The target was a GNAT family acetyltransferase from the Terrabacteria group.

Target sequence: MGELVSLLNQMLARKDRFYYAIIDKATGKALGTFSLMRIDQNNRVIEVGAVTFSPELRGTRIGTEAQYLLARYIFEELNYRRYEWKCDALNLPSRRVAERLGFVYEGTFRQAVVYKGRTRDTDWFVYD

Starting minibinder sequence: DLLERMKKLVKDIVSSPNYEDFDDAVTEANELLYKAEDKKKLSEKQVEELFQVFLDAVVRRGKEYQKALKAEEAKN

This is the structural model for those sequences.
């Protein structure tokens, strides 16, 4: 069984972003990273971002178990009720990963972000 | 060129001078990695290697941030 290792970025002036890593205990090899962000404690809503799982991880029990443990932690330990994934609407690969991990599409906010001089639509997903 | 963009972003991650630059580089690299995988321009092994190079950079730089933070707290 693999081991989860968290990376906590405590230098955040924004106080709402935390990085985590998934490390193979036997080899020390990094298998994935993600962050928790846009934490709204009043409404008990939290977003996951920068989710990057290696191809090696995605076909394994470790990847599935990591997502289950993360969801359990967010809902049961942190007492949140809404767990979101947001991505650029043009980022179809990110959308597929969200769906594979149990997130359900809710809608697209048109022109929600300006990035590098252009507007971007944002896809919204929620974990059920 | 996907490979050249990834090399630059990985370097930016490893040498990021602050959290904002780190976060921006990680976010952009994450999007580029999934795009590269989806377009199938690279072999599966090449894609896996790019994922690994990126992940190692994020973990390495993240650990440096944690170490610096703990050192700051110890001076308190």
């Amino acid at each position: 069984m693999g081991e989860l290792v968290s990376l906590l970025n405590q230098m955040l002036a924004r106080k709402d972003r935390f990085y985590y890593a998934i490390i193979d205990k036997a080899t020390g090899k990094a298998l994935g990273t993600f962050s928790l962000m846009r934490i709204d404690q009043n409404n008990r809503v939290i977003e996951v971002g920068a989710v990057t799982f290696s191809p090696e991880l995605r076909g394994t029990r470790i990847g599935t178990e990591a997502q289950y443990l993360l969801a359990r932690y967010i809902f049961e330990e942190l007492n949140y009720r809404r767990y979101e994934w947001k991505c650029d609407a043009l980022n179809l690969p990110s959308r597929r990963v969200a769906e594979r991990l149990g997130f359900v599409y809710e809608g697209t906010f048109r022109q929600a972000v300006v990035y590098k001089g252009r507007t971007r639509d944002t896809d919204w997903f929620v974990y059920d | 060129d996907l490979l050249e963009r990834m090399k630059k972003l990985v370097k930016d991650i490893v040498s990021s001078p602050n959290y904002e630059d780190f976060d921006d580089a990680v976010t952009e690299a994450n999007e580029l990695l999934y795009k590269a995988e989806d377009k199938k321009k690279l072999s599966e092994k090449q894609v896996e290697e790019l994922f690994q190079v990126f992940l190692d950079a994020v973990v390495r730089r993240g650990k440096e941030y944690q170490k610096a933070l703990k050192a700051e707290e110890a001076k308190n």

All structures and binding changes described here were predicted by a computational model, not measured.

## Step 1: Positions 19, 23 and 54

The binder received Tyr19 to His and Asp23 to Gln in helix 2, and Phe54 to Met in helix 3. Its Tyr19 had rested against the target's Asn9, Leu12, Arg17 and Tyr19. Asp23 had formed a salt bridge with target Arg17 and a hydrogen bond with target Tyr19, while Phe54 had touched target Thr52.

The takeaway was that predicted binding deteriorated, and the starting design remained the parent sequence, the best design so far. The variant could not be placed reliably on the target. Removing the charge that paired with Arg17 may have contributed.

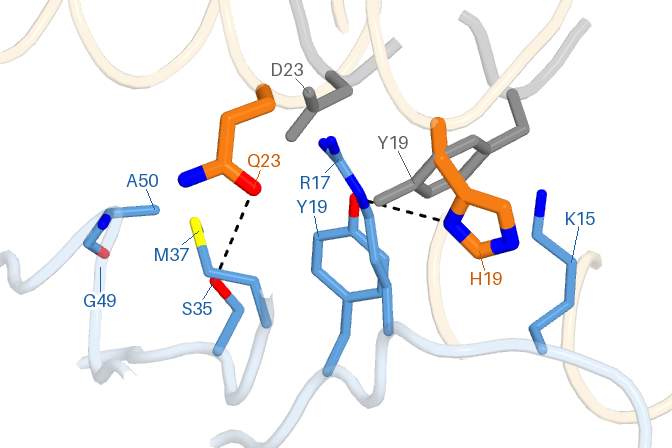
Binder Tyr19 to His and Asp23 to Gln near target Arg17 and Tyr19, with old side chains gray, new ones orange and target residues blue. Dashes in these pictures mark polar contacts in a single prediction; some don't hold up in repeat predictions, and the text doesn't count them.

## Step 2: Positions 51 and 62

Helix 3 received Phe51 to Lys and Gly62 to Met. Phe51 had lain along the target's Thr52 to Pro55, whereas Gly62 had only grazed target Leu7.

Relative to the parent sequence, the pair made the predicted interaction much stronger, and both substitutions were carried forward. Lys51 touched only Thr52, but Met62 reached the target's Leu8, Asn9, Gln10, Tyr19, Tyr20 and Ala21. A flexible nonpolar side chain plausibly filled space that glycine had left empty over these strands, although neither substitution was tested alone.

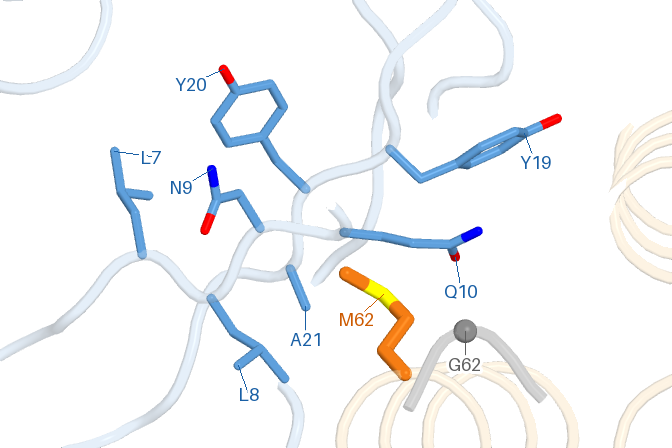
Binder Gly62 to Met beside target Leu8, Asn9, Tyr19 and Tyr20.

## Step 3: Positions 48, 52 and 55

Glu48 to Ile, Gln52 to Asn and Leu55 to Arg were made in helix 3. Glu48 had touched target Pro55, and Gln52 had hydrogen-bonded to the backbone of target Ala30. Leu55 had covered the target's Ala30 to Thr33, Thr52 and Ser54.

This set seemed to hurt predicted binding severely and was dropped. No dependable binding mode emerged. A long, charged arginine may have fitted poorly into the closely surrounded site of Leu55.

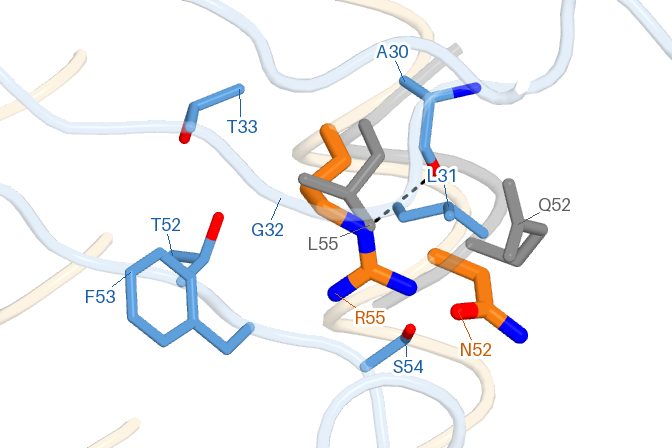
Binder Leu55 to Arg and Gln52 to Asn near target Ala30, Thr33 and Thr52.

## Step 4: Positions 51 and 69

Helix 3 received Lys51 to Tyr and Leu69 to Gln. Lys51 had contacted target Thr52, and Leu69 had brushed target Met11.

The upshot was a large deterioration in predicted binding, so neither was kept. Tyr51 spanned the target's Thr52 to Pro55 and hydrogen-bonded to its Arg58, while Gln69 bonded to the Met11 backbone. Binder Val26 and Asn30, however, lost their packing against target Tyr19 and Ala50. The local gains may have come at the expense of how helix 2 was seated.

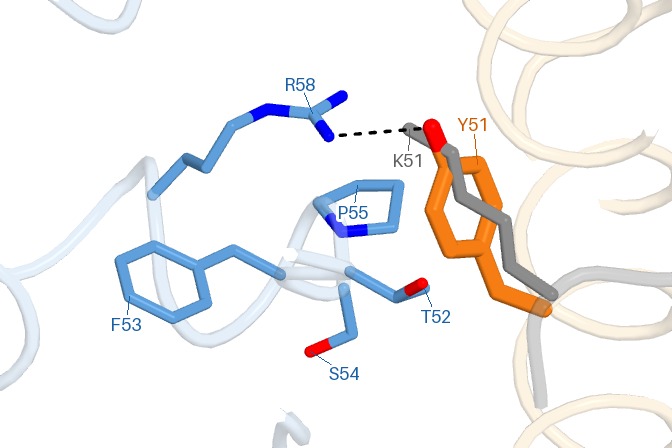
Binder Lys51 to Tyr beside target Thr52, Pro55 and Arg58.

## Step 5: Positions 31, 38 and 55

Glu31 to Met and Asp38 to Glu in helix 2 were combined with Leu55 to Ile in helix 3. Glu31 had skimmed target Tyr115, Asp38 had touched target Pro93, and Leu55 had sat between the target's Ala30 to Thr33 segment and Thr52.

Compared with the parent sequence, the modelled interaction was weaker, and the variant was discarded. Met31 and Glu38 kept the same neighbours, while Ile55 exchanged target Thr33 for Phe53. These small shifts did not clearly explain the result.

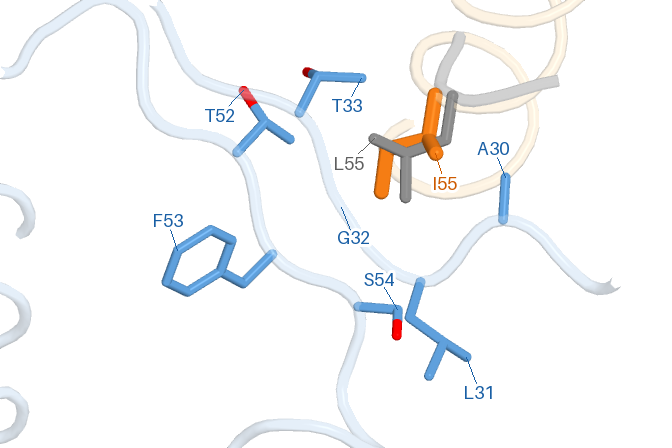
Binder Leu55 to Ile near target Thr33, Thr52 and Phe53.

## Step 6: Positions 26, 37 and 66

The substitutions were Val26 to Asp and Glu37 to Asp in helix 2, and Gln66 to Gly in helix 3. Val26 had leaned on target Tyr19, and Glu37 had hardly reached target Pro93. Gln66 had touched target Leu8 and hydrogen-bonded to the backbone of target Asn9.

The combination appeared to harm predicted binding greatly and was not retained. Its placement was uncertain. Likely costs included a charge pressed against an aromatic ring and a glycine that removed the bonding side chain and could loosen the helix.

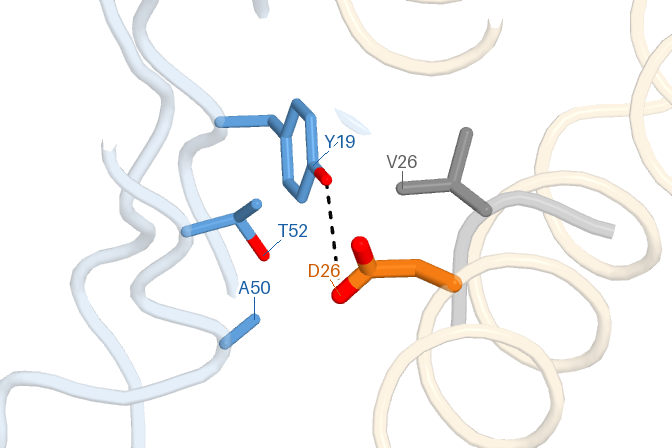
Binder Val26 to Asp near target Tyr19, Ala50 and Thr52.

## Step 7: Positions 23, 51 and 54

Asp23 to Phe in helix 2 accompanied Lys51 to Trp and Phe54 to Ser in helix 3. Asp23 had paired with target Arg17 and hydrogen-bonded to target Tyr19. The other two had both contacted target Thr52.

The result was a steep decline in predicted binding, and the parent sequence stood. The model settled on no trustworthy arrangement. As in step 1, positions 23 and 54 changed together, so loss of the salt bridge and loss of the phenylalanine were both possible causes.

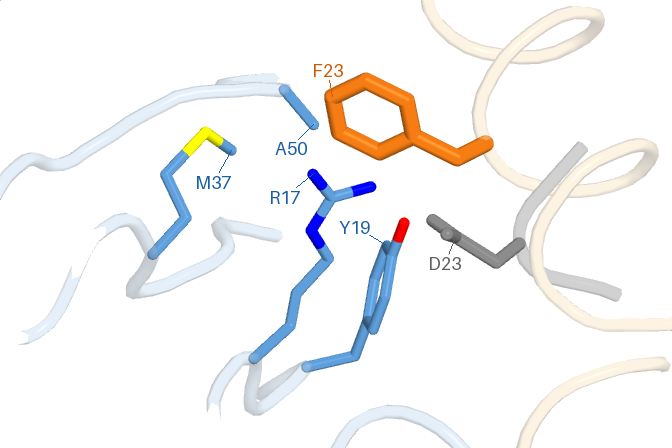
Binder Asp23 to Phe near target Arg17 and Tyr19.

## Step 8: Positions 20, 26 and 31

Helix 2 received Glu20 to Asp, Val26 to Ala and Glu31 to Gln. Glu20 had formed a salt bridge with target Arg14, Val26 had rested on target Tyr19, and Glu31 had lain just within reach of target Tyr115.

Against the parent sequence, the computed interaction was far weaker, and the set was rejected. Asp20 preserved the salt bridge and Gln31 hydrogen-bonded to target Asn91, but Ala26 scarcely reached Tyr19. Binder Leu55 also lost target Ala30 and Leu31. Reduced nonpolar packing probably outweighed the polar gains.

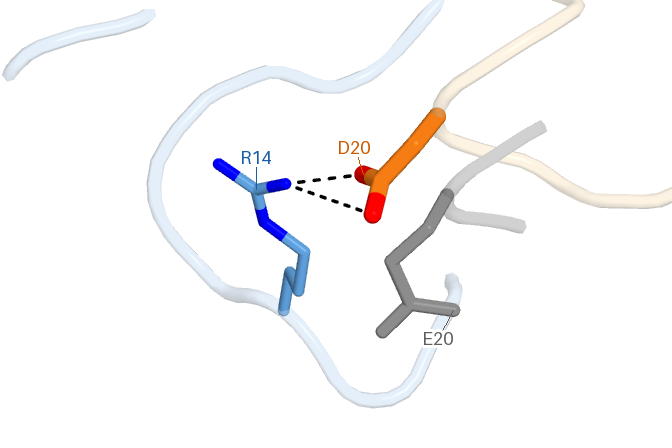
Binder Glu20 to Asp beside target Arg14.

## Step 9: Positions 19, 27 and 34

Tyr19 to Trp, Thr27 to Trp and Tyr34 to Trp were made in helix 2. Binder Tyr19 had touched the target's Leu12, Arg14 and Tyr19 and bonded to its Arg17 backbone, and Thr27 had hydrogen-bonded to the same arginine. Tyr34 had bonded to the backbone of target Val51 and contacted target Asn91, Pro93 and Ser94.

The trio seemed roughly neutral for predicted binding and was not adopted. Trp19 lay against target Gln10 and Leu12, while Trp27 touched target Arg17, Met37 and Ala50 and bonded to target Tyr19. Trp34 kept the Val51 bond and added target Val97. This face apparently had room for large rings, without a net benefit.

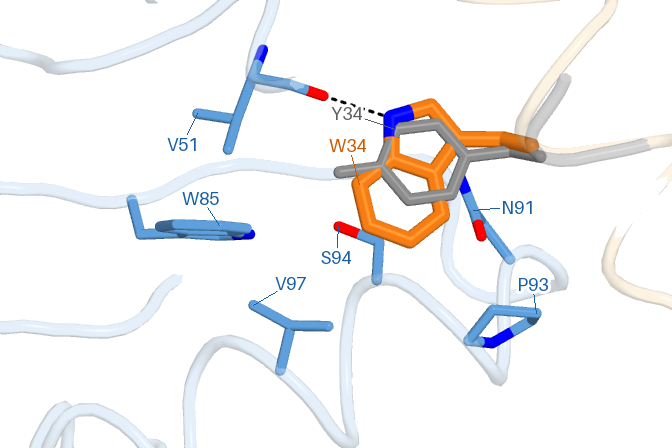
Binder Tyr34 to Trp near target Val51, Pro93 and Val97.

## Step 10: Positions 20, 52 and 59

Glu20 to Ala in helix 2 was combined with Gln52 to Lys and Val59 to Arg in helix 3. Glu20 had paired with target Arg14. Gln52 had touched target Lys29 and bonded to the backbone of target Ala30, and Val59 had contacted target Ile23 and Ala30.

The takeaway was much poorer predicted binding, and none was kept. Arg59 held its neighbours and bonded to the backbone of target Gly28. However, Ala20 lost the salt bridge, and Lys52 left Lys29 and Ala30, perhaps through charge repulsion. Those losses may have dominated.

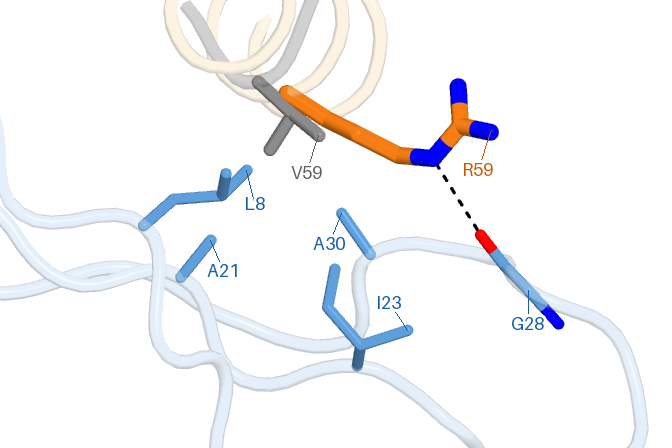
Binder Val59 to Arg near target Ile23, Gly28 and Ala30.

## Step 11: Positions 19, 34 and 62

Helix 2 received Tyr19 to Phe and Tyr34 to Phe, and helix 3 received Met62 to Trp. The two tyrosines had hydrogen-bonded to the target backbone at Arg17 and Val51, respectively. Met62 had nestled against the target's Leu8 to Gln10 and Tyr19 to Ala21.

Relative to the parent sequence, the predicted interaction was much weaker, and the variant was set aside. No reliable complex was obtained. Unlike tyrosine or tryptophan, phenylalanine has no side-chain hydrogen-bond donor, which may have mattered at position 34. Trp62 may also have been too bulky.

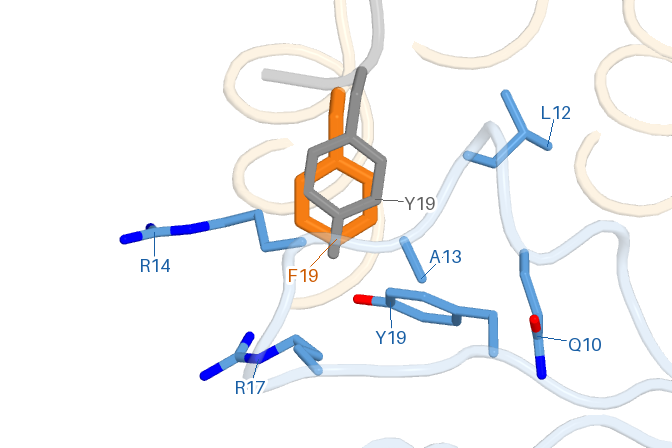
Binder Tyr19 to Phe near target Leu12, Arg14 and Arg17.

## Step 12: Positions 23 and 55

Asp23 to Ala in helix 2 was paired with Leu55 to Asn in helix 3. Asp23 had bonded to target Arg17 and Tyr19, and Leu55 had covered the target's Ala30 to Thr33, Thr52 and Ser54.

The pair seemed to hurt predicted binding and was not carried forward. Ala23 lost both the salt bridge and the hydrogen bond. Asn55 covered less surface but hydrogen-bonded to target Thr33 and the Thr52 backbone. Its new bonds apparently did not offset the combined losses.

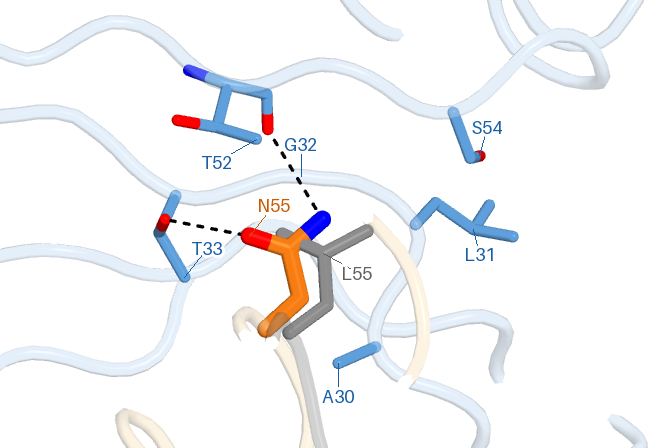
Binder Leu55 to Asn near target Gly32, Thr33 and Thr52.

## Step 13: Positions 30, 65 and 69

Asn30 to Glu in helix 2 came with Tyr65 to His and Leu69 to Arg in helix 3. Asn30 had touched target Ala50 and hydrogen-bonded to target Thr52 and the Val51 backbone. Tyr65 had contacted target Gln10, and Leu69 had grazed target Met11.

The outcome was a sharp fall in predicted binding, so the parent sequence was retained. His65 added Met11, and Arg69 only brushed Gln10. Glu30 lost both hydrogen bonds, and binder Tyr34 also lost its bond to Val51. A longer carboxylate, lacking the amide's donor group, probably disrupted this network.

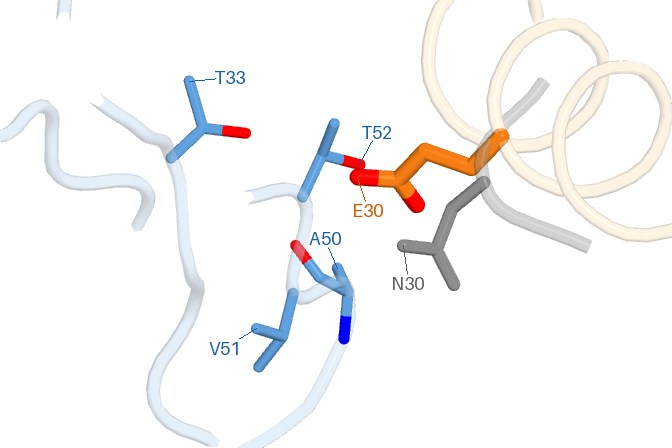
Binder Asn30 to Glu near target Ala50, Val51 and Thr52.

## Step 14: Positions 38, 48 and 58

The substitutions were Asp38 to Phe in helix 2, and Glu48 to Leu and Val58 to Leu in helix 3. The original residues had touched the target's Pro93, Pro55 and Thr33, respectively.

Compared with the parent sequence, the modelled interaction was far weaker, and all three were dropped. Each kept its partner, and Phe38 added target Val97. However, binder Tyr34 lost Pro93 and binder Met62 lost target Leu8, suggesting that the added bulk displaced useful neighbouring contacts.

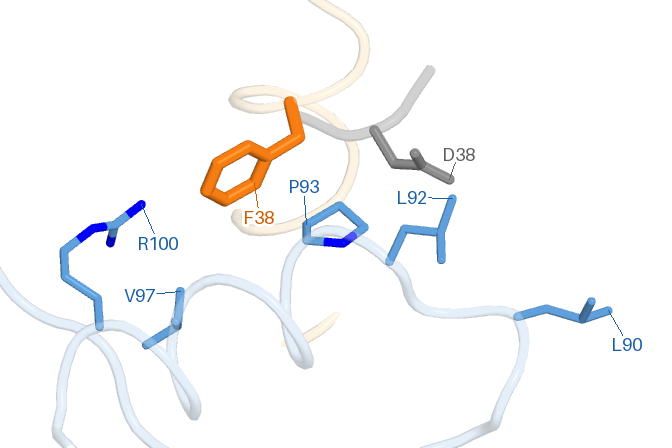
Binder Asp38 to Phe near target Pro93 and Val97.

## Step 15: Positions 27, 55 and 66

Thr27 to Asp in helix 2 was combined with Leu55 to Asn and Gln66 to Asn in helix 3. Thr27 had hydrogen-bonded to target Arg17, and Leu55 had lain across the target's Ala30 to Thr33, Thr52 and Ser54. Gln66 had touched target Leu8 and bonded to the backbone of target Asn9.

The set seemed to help predicted binding and became the new parent sequence. Asp27 formed a salt bridge with Arg17, while binder Asp23 gained one with target Arg14. Asn55 hydrogen-bonded to Thr33 and to the backbones of Thr33 and Thr52, and Asn66 bonded to the backbones of target Asn9 and Met11. Better charge pairing and short amides matched to exposed backbone were plausible reasons. The contrast with step 12 suggested that losing Asp23 had been costly there, but it did not isolate a benefit from Asn55.

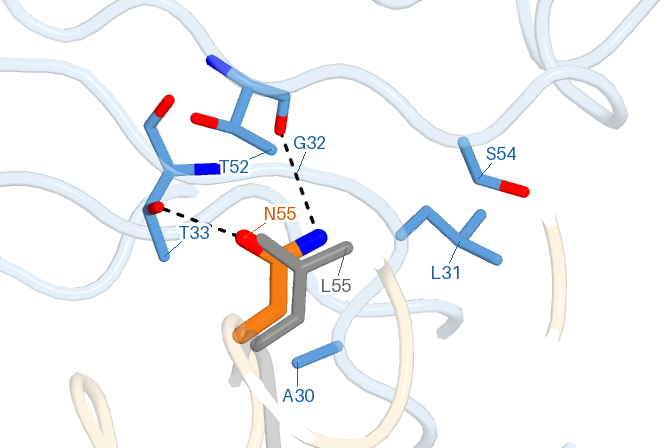
Binder Leu55 to Asn beside target Gly32, Thr33 and Thr52.

## Step 16: Positions 62 and 65

Helix 3 received Met62 to Asn and Tyr65 to Thr. Met62 had contacted the target's Leu8, Asn9, Tyr19 and Tyr20, whereas Tyr65 had only skimmed target Gln10.

The upshot was a large drop in predicted binding, and neither was kept. Asn62 bonded to the backbone of Tyr19 but lost the other neighbours, and Thr65 made no consistent contact. A short polar side chain probably could not replace the packing of methionine.

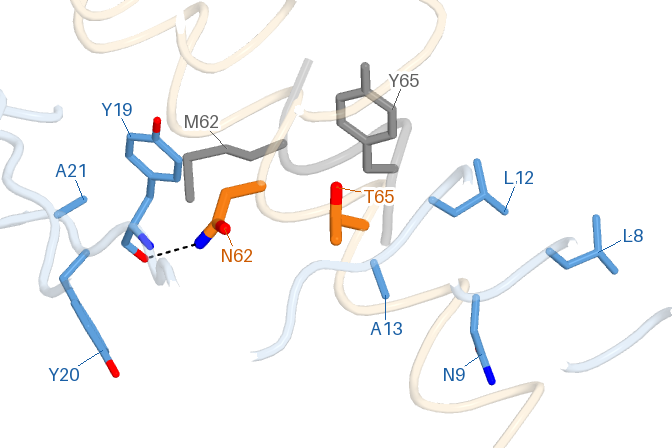
Binder Met62 to Asn and Tyr65 to Thr near target Leu8, Asn9, Tyr19 and Tyr20.

## Step 17: Positions 26 and 38

Val26 to Trp and Asp38 to Tyr were made in helix 2. Val26 had rested on target Tyr19, while Asp38 had touched target Pro93 and formed a salt bridge with target Arg96.

Relative to the parent sequence, the predicted interaction was much weaker, and the pair was rejected. Trp26 additionally reached target Thr33 and Phe34, and Tyr38 moved to target Leu90 and Asn91, without the salt bridge. Binder Asn30 and Tyr34 both lost their bonds to the target's Val51 backbone, suggesting that the large rings pushed helix 2 out of position.

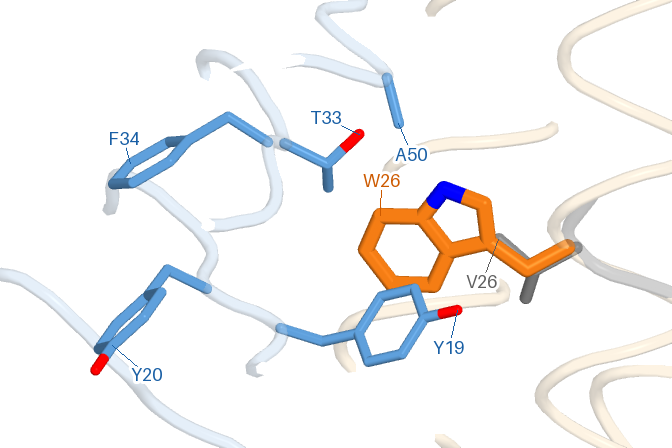
Binder Val26 to Trp near target Tyr19, Thr33 and Phe34, with the old binder superimposed on the new pose.

## Step 18: Positions 55 and 65

Helix 3 received Asn55 to Thr and Tyr65 to His. Asn55 had hydrogen-bonded to target Thr33 and Thr52, and Tyr65 had lightly touched target Gln10.

The pair appeared to damage predicted binding heavily and was discarded. The variant's position on the target remained uncertain. Threonine, shorter and branched, may have matched neither the bonds of asparagine nor the packing of leucine, although His65 could also have contributed.

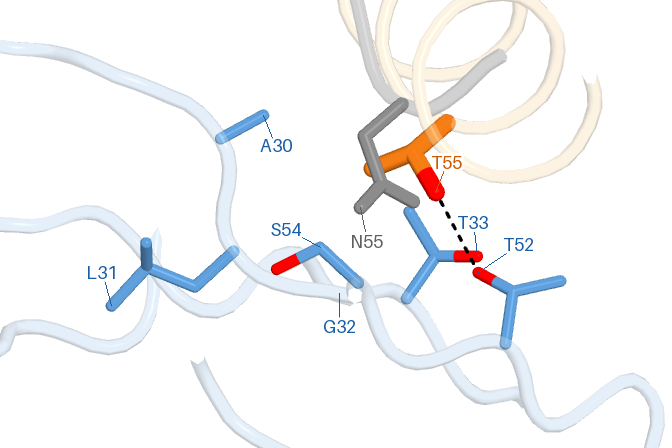
Binder Asn55 to Thr near target Gly32, Thr33 and Thr52.

## Overall design and target preferences

The best design came from step 15 and carried Thr27 to Asp, Phe51 to Lys, Leu55 to Asn, Gly62 to Met and Gln66 to Asn. Its predicted binding was far better than that of the starting design, and its interface was modelled with confidence.

Final sequence: DLLERMKKLVKDIVSSPNYEDFDDAVDEANELLYKAEDKKKLSEKQVEELKQVFNDAVVRRMKEYNKALKAEEAKN

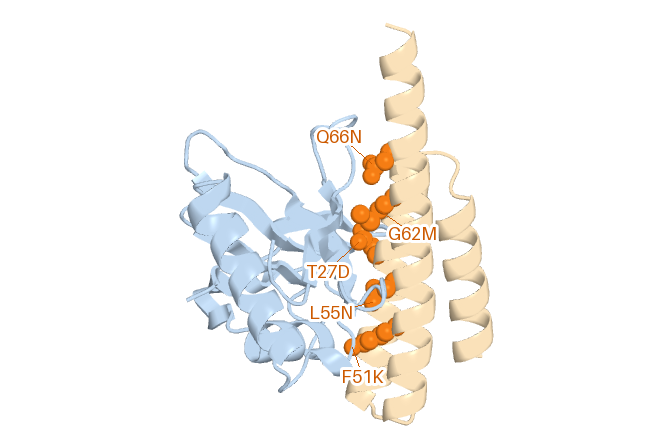
The final complex, with the target pale blue, the binder pale orange and side chains that differ from the start as orange spheres.

Because substitutions were always made in groups, preferences at single positions remained inferences. On binder helix 2, the predictions favored aspartates at 23 and 27 facing the target's Arg14 and Arg17, and Asp38 beside target Arg96. They favored a compact nonpolar Val26 against target Tyr19. The amide of Asn30 and a hydrogen-bonding aromatic at 34 held the backbone of target Val51.

On binder helix 3, the predictions favored a flexible nonpolar Met62 over target Leu8 and Tyr19. They also favored amides at 52, 55 and 66 that could bond to the target backbone at Ala30, at Thr33 and Thr52, and at Asn9 and Met11, respectively. Leucine was also workable at 55, and designs with Lys51 fared better than those with an aromatic there.

The predictions disfavored removing the charge at binder position 23, shrinking, enlarging or charging Val26, placing rings at 38, and replacing Met62 with a short polar or very bulky residue. Above all, they argued against extra contacts that came at the cost of the hydrogen bonds to the target's Val51 and Thr52.